# An antibody Fv against the bacterial ATP synthase epsilon chain

The starting design is an antibody Fv set against strands and loops of the ATP synthase epsilon chain.

Target sequence: MALNVELVSPTQQVWSGQAVMVSARTTDGDLGILPGHTPLFGVLVDGAVSIKGVDGTTKEFNVQGGFLSVSNNRVSILTESVN

Starting design: VH: EVQLVESGGGLVQPGGSLRLSCAASGFTFTYVEIHWVRQAPGKGLEWVAATITFVGTSTYADSVKGRFTISADTSKNTAYLQMNSLRAEDTAVYYCARDDLRRGFPIDYWGQGTLVTVSS VL: DIQMTQSPSSLSASVGDRVTITCRASQSISRFLAWYQQKPGKAPKLLIYSASTLQSGVPSRFSGSRSGTDFTLTISSLQPEDFATYYCQQSSDLPTFGQGTKVEIK

In silico complex, binder last:
Amino acid sequence: MALNVELVSPTQQVWSGQAVMVSARTTDGDLGILPGHTPLFGVLVDGAVSIKGVDGTTKEFNVQGGFLSVSNNRVSILTESVN
Amino acid sequence: EVQLVESGGGLVQPGGSLRLSCAASGFTFTYVEIHWVRQAPGKGLEWVAATITFVGTSTYADSVKGRFTISADTSKNTAYLQMNSLRAEDTAVYYCARDDLRRGFPIDYWGQGTLVTVSS
Amino acid sequence: DIQMTQSPSSLSASVGDRVTITCRASQSISRFLAWYQQKPGKAPKLLIYSASTLQSGVPSRFSGSRSGTDFTLTISSLQPEDFATYYCQQSSDLPTFGQGTKVEIK
Repeated sequence: MALNVELVSPTQQVWSGQAVMVSARTTDGDLGILPGHTPLFGVLVDGAVSIKGVDGTTKEFNVQGGFLSVSNNRVSILTESVN
Repeated sequence: EVQLVESGGGLVQPGGSLRLSCAASGFTFTYVEIHWVRQAPGKGLEWVAATITFVGTSTYADSVKGRFTISADTSKNTAYLQMNSLRAEDTAVYYCARDDLRRGFPIDYWGQGTLVTVSS
Repeated sequence: DIQMTQSPSSLSASVGDRVTITCRASQSISRFLAWYQQKPGKAPKLLIYSASTLQSGVPSRFSGSRSGTDFTLTISSLQPEDFATYYCQQSSDLPTFGQGTKVEIK
């Protein structure tokens, strides 16, 4: 089973699709999310978010703050801005 | 100890087929990507194919698309490379290798390789 | 398809020398680059991943750095066991390798 991931800012949807891994940096530390991850809500710090898609490609986004939510293989990343 | 052991290499005529196996031990096929990488004699490394075991998606280099099929059997901790319509330029040592996706994408362990020779 | 242009293709060096090998990516790959060492008749061995992170068990004389799409592997003081061929590899898209750099004893 894959993750269903959405990375959004107030102005746009930056990335959307199915992924095999998402990594991010939160106020509680760095984390990596794989399918089957337990529910999680985190506060993002400025830093990199990496998404490996099911197509084998990996994208990196430099986000400024925001929130990360994980539930039932859905990963929502809401950031104030993306560089 | 993580170990990958390739087998199934050998001599085959052009147009022939061969199936390579990659038996894994010391880890399970959970949250990994398995790669095949080849090296022609005296040449550099060339990525061939990969499969993401827990979603079952496979990717291929353009040079092998339509001729090679990668697969994995997670119950046997074994990956396979079915090679059809072999050509002389497919002659190489074939390595299987692991990318543990929990570690952020390095291919961290390689097998010893198995030699495939395509010659008439 | 992302091309990795590795230079030099070969070099000769003495024990104790500082050795620098570079790779350039044809487009942005972020930090998704690894360096491998391969000795004759052996499989490649991971040295550096994520451009600059040292793999466990690899001596600290190996380091990696990134400037944009240019990546550098440095061996600060070459040892006898470091004579080998080195490859960079990107993993931002379908993997591709540089053509290799053979480091030979002078």

Residues are numbered sequentially along each chain. All structures and binding effects here come from computer prediction, not laboratory measurement.

The heavy-chain loops cover target V20, M21, L34 and P35 and form a salt bridge with target K52. The light chain meets the target strand carrying T58 and E60.

## The heavy-chain loops and light-chain CDR-L3

Heavy-chain T59, in CDR-H2, only grazes target D55. Does T59→N hurt binding? No, it is predicted to help, and this design becomes the current lead. The asparagine hydrogen-bonds to the D55 backbone, probably because its amide reaches farther, and heavy-chain T57 settles against target V54.

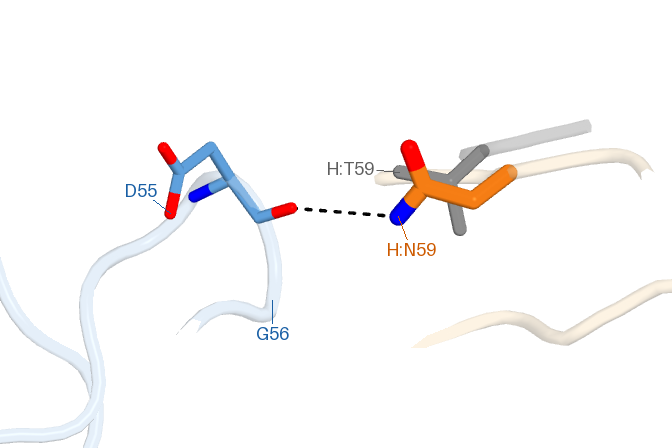
Heavy-chain T59→N near target D55 and G56, with the old side chain gray, the new one orange and target residues blue. Only one of the repeated predictions is pictured each time, with dashes for its possible hydrogen bonds; only those that persist from model to model count as bonds in the text.

Heavy-chain Y31, in CDR-H1, rests on target L34 and P35 and hydrogen-bonds to the P35 backbone. Does Y31→F help or hurt? It hurts predicted binding. Phenylalanine still touches both residues but lacks the hydroxyl, so the missing hydrogen bond is the likely cost.

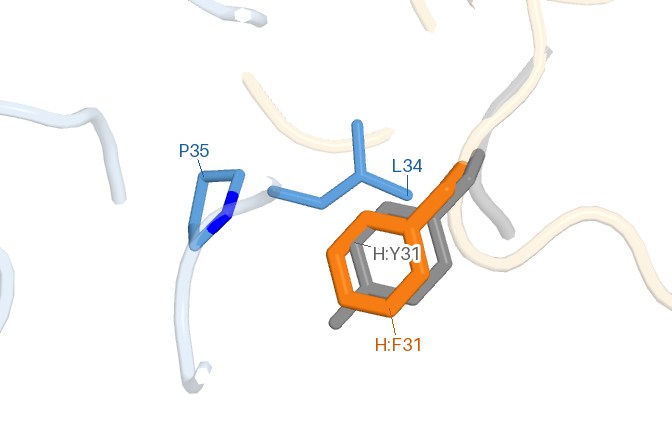
Heavy-chain Y31→F beside target L34 and P35.

Light-chain S91, in CDR-L3, brushes target T58. Following S91→D, how does the design compare with the current lead? It is expected to bind comparably, so serine stays. Aspartate is just as peripheral, and its charge finds no target partner.

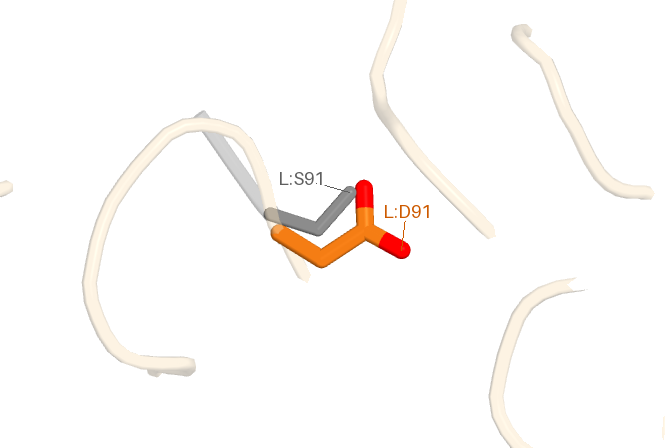
Light-chain S91→D, with no target residue close enough to draw.

Heavy-chain R102, in CDR-H3, lies against target L34. Should we worry that R102→Q might wreck binding? No, it seems to leave modelled binding alone, and the lead is unchanged. Glutamine only skims target G32 and L34, suggesting that the arginine's charge and contact contribute little.

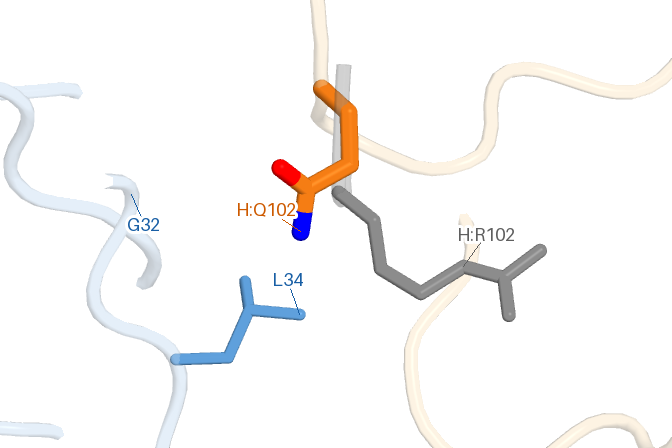
Heavy-chain R102→Q near target G32 and L34.

Heavy-chain F54, in CDR-H2, sits against target V20 and P35. Does F54→W hurt binding? Yes, the prediction worsens. Tryptophan keeps those contacts and adds hydrogen bonding to the target M1 backbone, but heavy-chain T57 loses its packing with target V54. The larger ring may nudge the loop out of place.

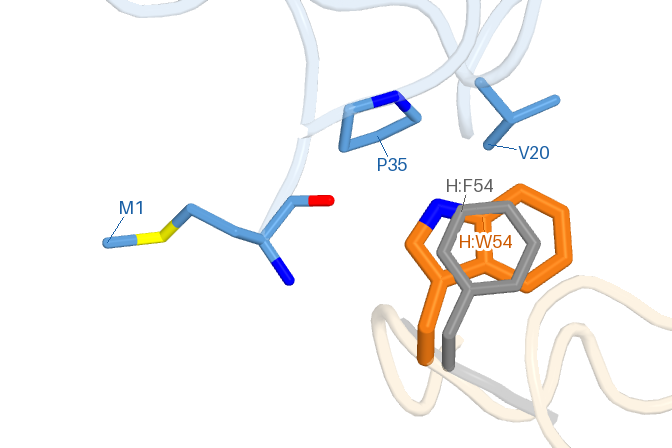
Heavy-chain F54→W among target M1, V20 and P35.

Heavy-chain T57, also in CDR-H2, touches target V54 and D55 and hydrogen-bonds to the V54 backbone. Does T57→V help or hurt? It helps computed binding and is carried forward. Valine keeps only the V54 packing, and heavy-chain N59 loses its bond to target D55. A nonpolar side chain may suit the target valine well enough to outweigh those losses.

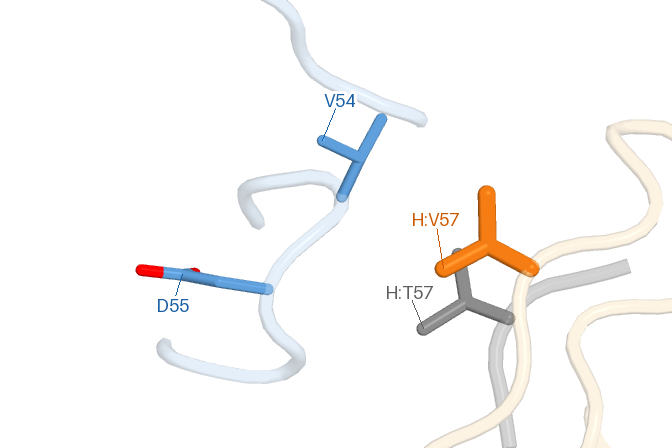
Heavy-chain T57→V beside target V54 and D55.

Light-chain D93, in CDR-L3, lightly touches target G56 and T57. After D93→L, how does the design compare with the current lead? It is predicted to bind worse. Leucine makes firmer contact with target T57, so the contacts do not explain the decline. This edge may prefer a polar residue.

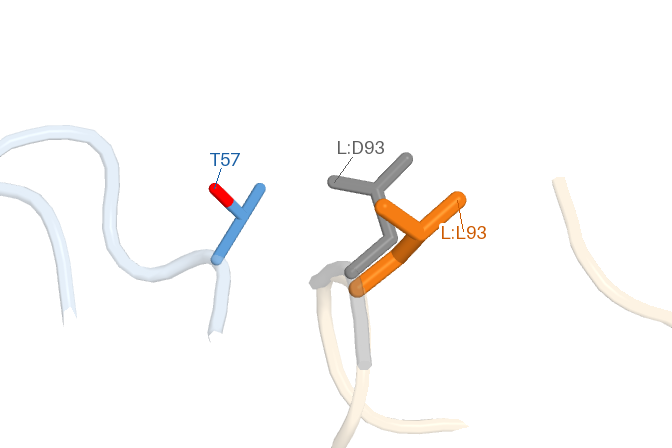
Light-chain D93→L beside target T57.

## Heavy-chain CDR-H1 and CDR-H3

In the current lead, heavy-chain Y31 contacts target L34 and bonds to the target P35 backbone. Is Y31→W cause for worry? Yes, binding is predicted to worsen greatly. Tryptophan lies against both residues, and heavy-chain V55 gains contact with target M1, but the hydrogen bond disappears. Extra bulk probably compounds that loss.

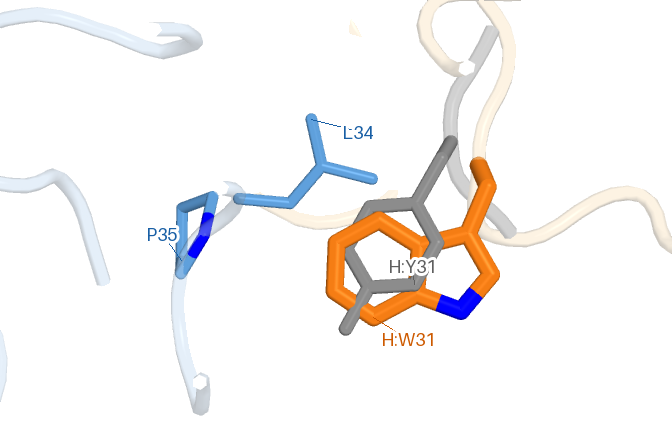
Heavy-chain Y31→W beside target L34 and P35.

With heavy-chain V57 now in place, does heavy-chain Y31→F hurt the design that relies on tyrosine to contact target L34 and P35? Yes, modelled binding is again weaker. The ring stays on L34 without bonding to P35, which once more points to the hydroxyl.

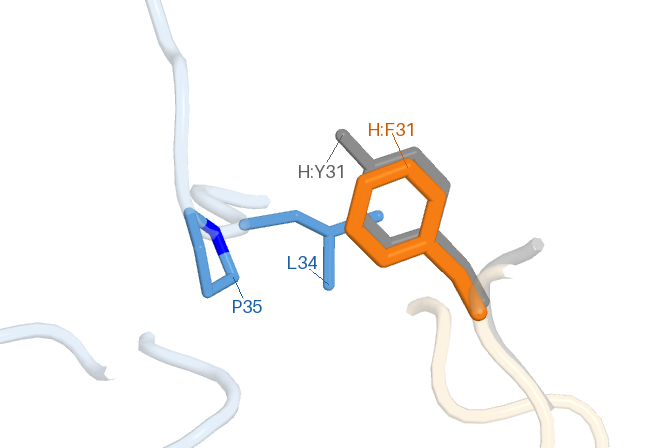
Heavy-chain Y31→F with target L34 and P35.

Heavy-chain E33, in CDR-H1, forms the salt bridge with target K52. Does E33→I help or hurt? It hurts predicted binding badly. Isoleucine leans on the lysine, and heavy-chain I52 gains contact with target V54, but nonpolar contact apparently cannot replace the charge pairing.

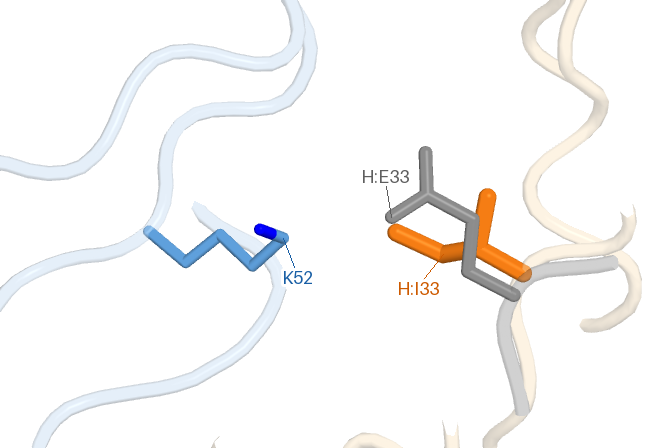
Heavy-chain E33→I beside target K52.

Heavy-chain T30, in CDR-H1, has no lasting contact with the target. Following T30→S, how does the design compare? Computed binding is similar, and threonine stays. Serine makes no stable contact either, so the lost methyl group probably matters little.

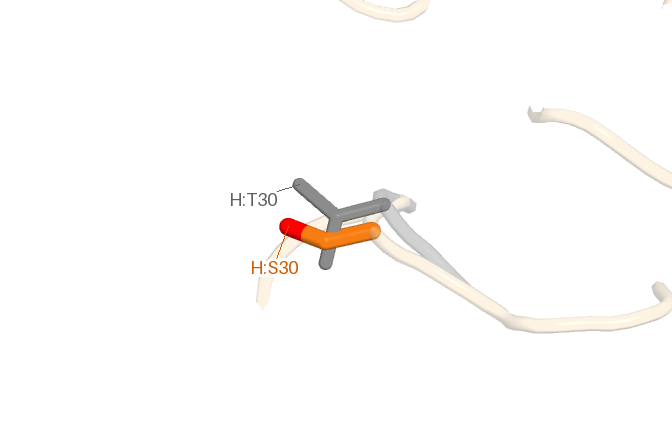
Heavy-chain T30→S, with no target residue close enough to draw.

Heavy-chain P106, in CDR-H3, also makes no regular target contact. Might P106→Y wreck binding? No, the prediction hardly moves, and proline is kept. Tyrosine does not engage the target, and although heavy-chain L101 loses contact with target V20, the interface seems to tolerate it.

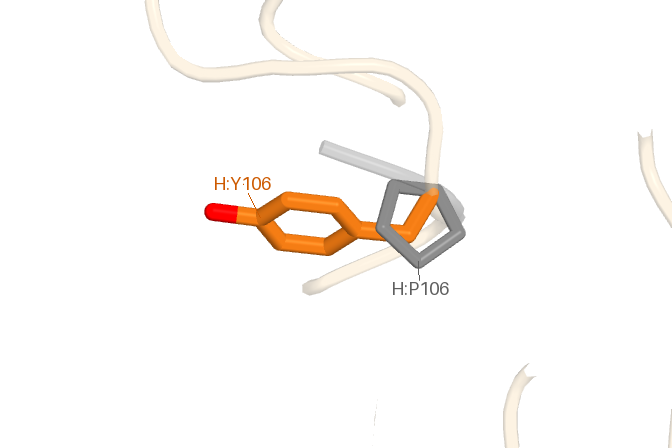
Heavy-chain P106→Y, with no target residue close enough to draw.

## Light-chain loops and heavy-chain CDR-H1

Light-chain L94, in CDR-L3, grazes target D55 and G56. Does L94→Q hurt binding? Yes, it is expected to weaken it. Glutamine loses even that light touch. The leucine may also support neighboring loops, though such faint target contacts cannot settle the reason.

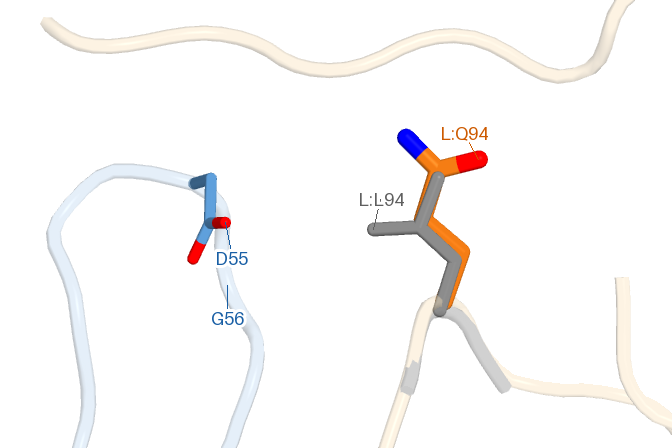
Light-chain L94→Q near target D55 and G56.

Heavy-chain V32, in CDR-H1, makes no consistent target contact. Does V32→I help or hurt? It helps in the prediction and joins the current lead. Isoleucine does not engage the target either, so any benefit is presumably indirect, perhaps from steadying the loop between heavy-chain Y31 and E33.

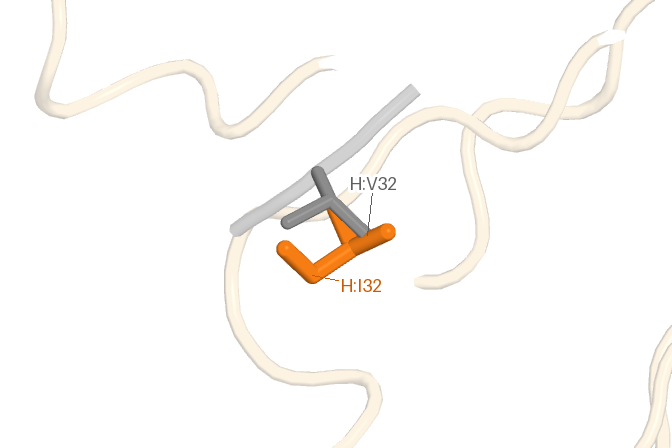
Heavy-chain V32→I, with no target residue close enough to draw.

Next to the new I32, heavy-chain E33 still pairs with target K52. Following E33→I, how does this design compare with the current lead? It is predicted to bind worse. Isoleucine now hardly reaches the lysine, and the lost salt bridge is again the likely cause.

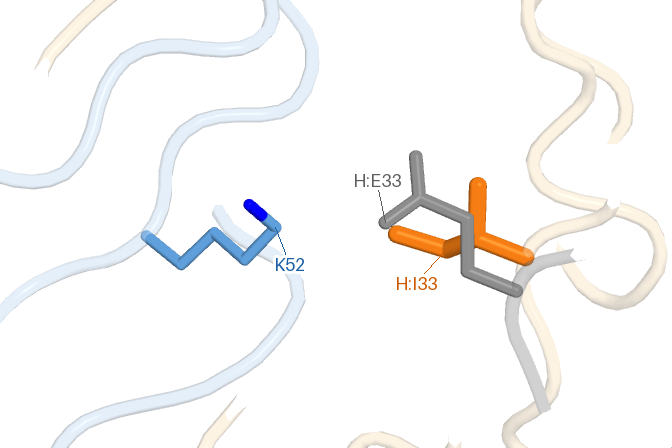
Heavy-chain E33→I near target K52.

Light-chain S30, in CDR-L1, hydrogen-bonds to target E60. Should S30→W worry us? Yes, modelled binding declines. Tryptophan lies across target K59 and E60 and bonds to the E60 backbone. However, light-chain R31 loses its packing with E60, and heavy-chain N59 loses a hydrogen bond it has formed to the target V54 backbone. The bulky ring may shift how the Fv sits.

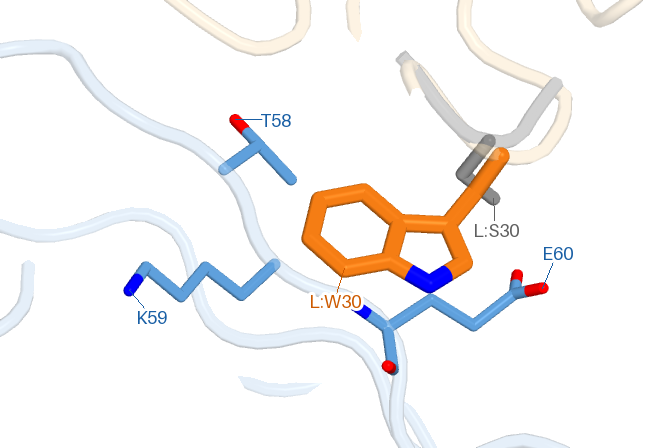
Light-chain S30→W beside target T58, K59 and E60.

## What the target wants

The best design carries heavy-chain V32→I + T57→V + T59→N. It is predicted to bind far better than the start, with a confidently modelled interface.

Final design: VH: EVQLVESGGGLVQPGGSLRLSCAASGFTFTYIEIHWVRQAPGKGLEWVAATITFVGVSNYADSVKGRFTISADTSKNTAYLQMNSLRAEDTAVYYCARDDLRRGFPIDYWGQGTLVTVSS VL: DIQMTQSPSSLSASVGDRVTITCRASQSISRFLAWYQQKPGKAPKLLIYSASTLQSGVPSRFSGSRSGTDFTLTISSLQPEDFATYYCQQSSDLPTFGQGTKVEIK

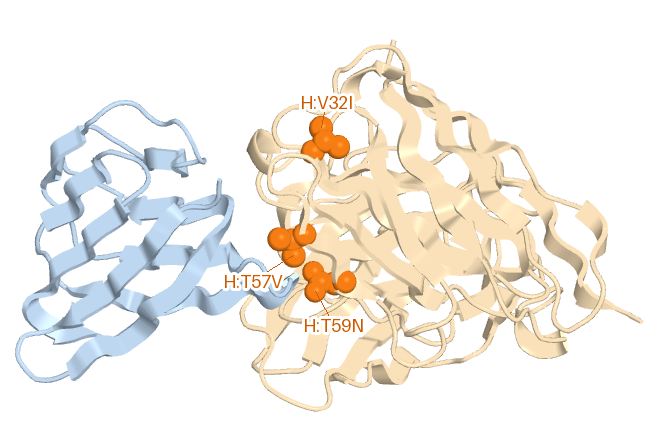
The final complex, with the target pale blue, the binder pale orange and side chains that differ from the start as orange spheres.

The predictions favor keeping the heavy chain's polar anchors: tyrosine at 31 for the target P35 backbone and glutamate at 33 for target K52. In CDR-H2 they favor phenylalanine at 54 against target V20 and P35, valine at 57 against target V54, and asparagine at 59 to reach that loop's backbone. Isoleucine at heavy-chain 32 appears to help indirectly.

On the light chain, they favor a small polar residue at 30 beside target E60, with D93 and L94 left alone. Other contacts persist but go untested: heavy-chain F105 on target M21, K52 and T58, light-chain R31 and F32 at target E60, and light-chain S92 on the target T58 backbone.

The predictions argue against trading the polar anchors for nonpolar contact, and against tryptophan at heavy-chain 31 or 54 or light-chain 30, where added contacts come with weaker computed binding.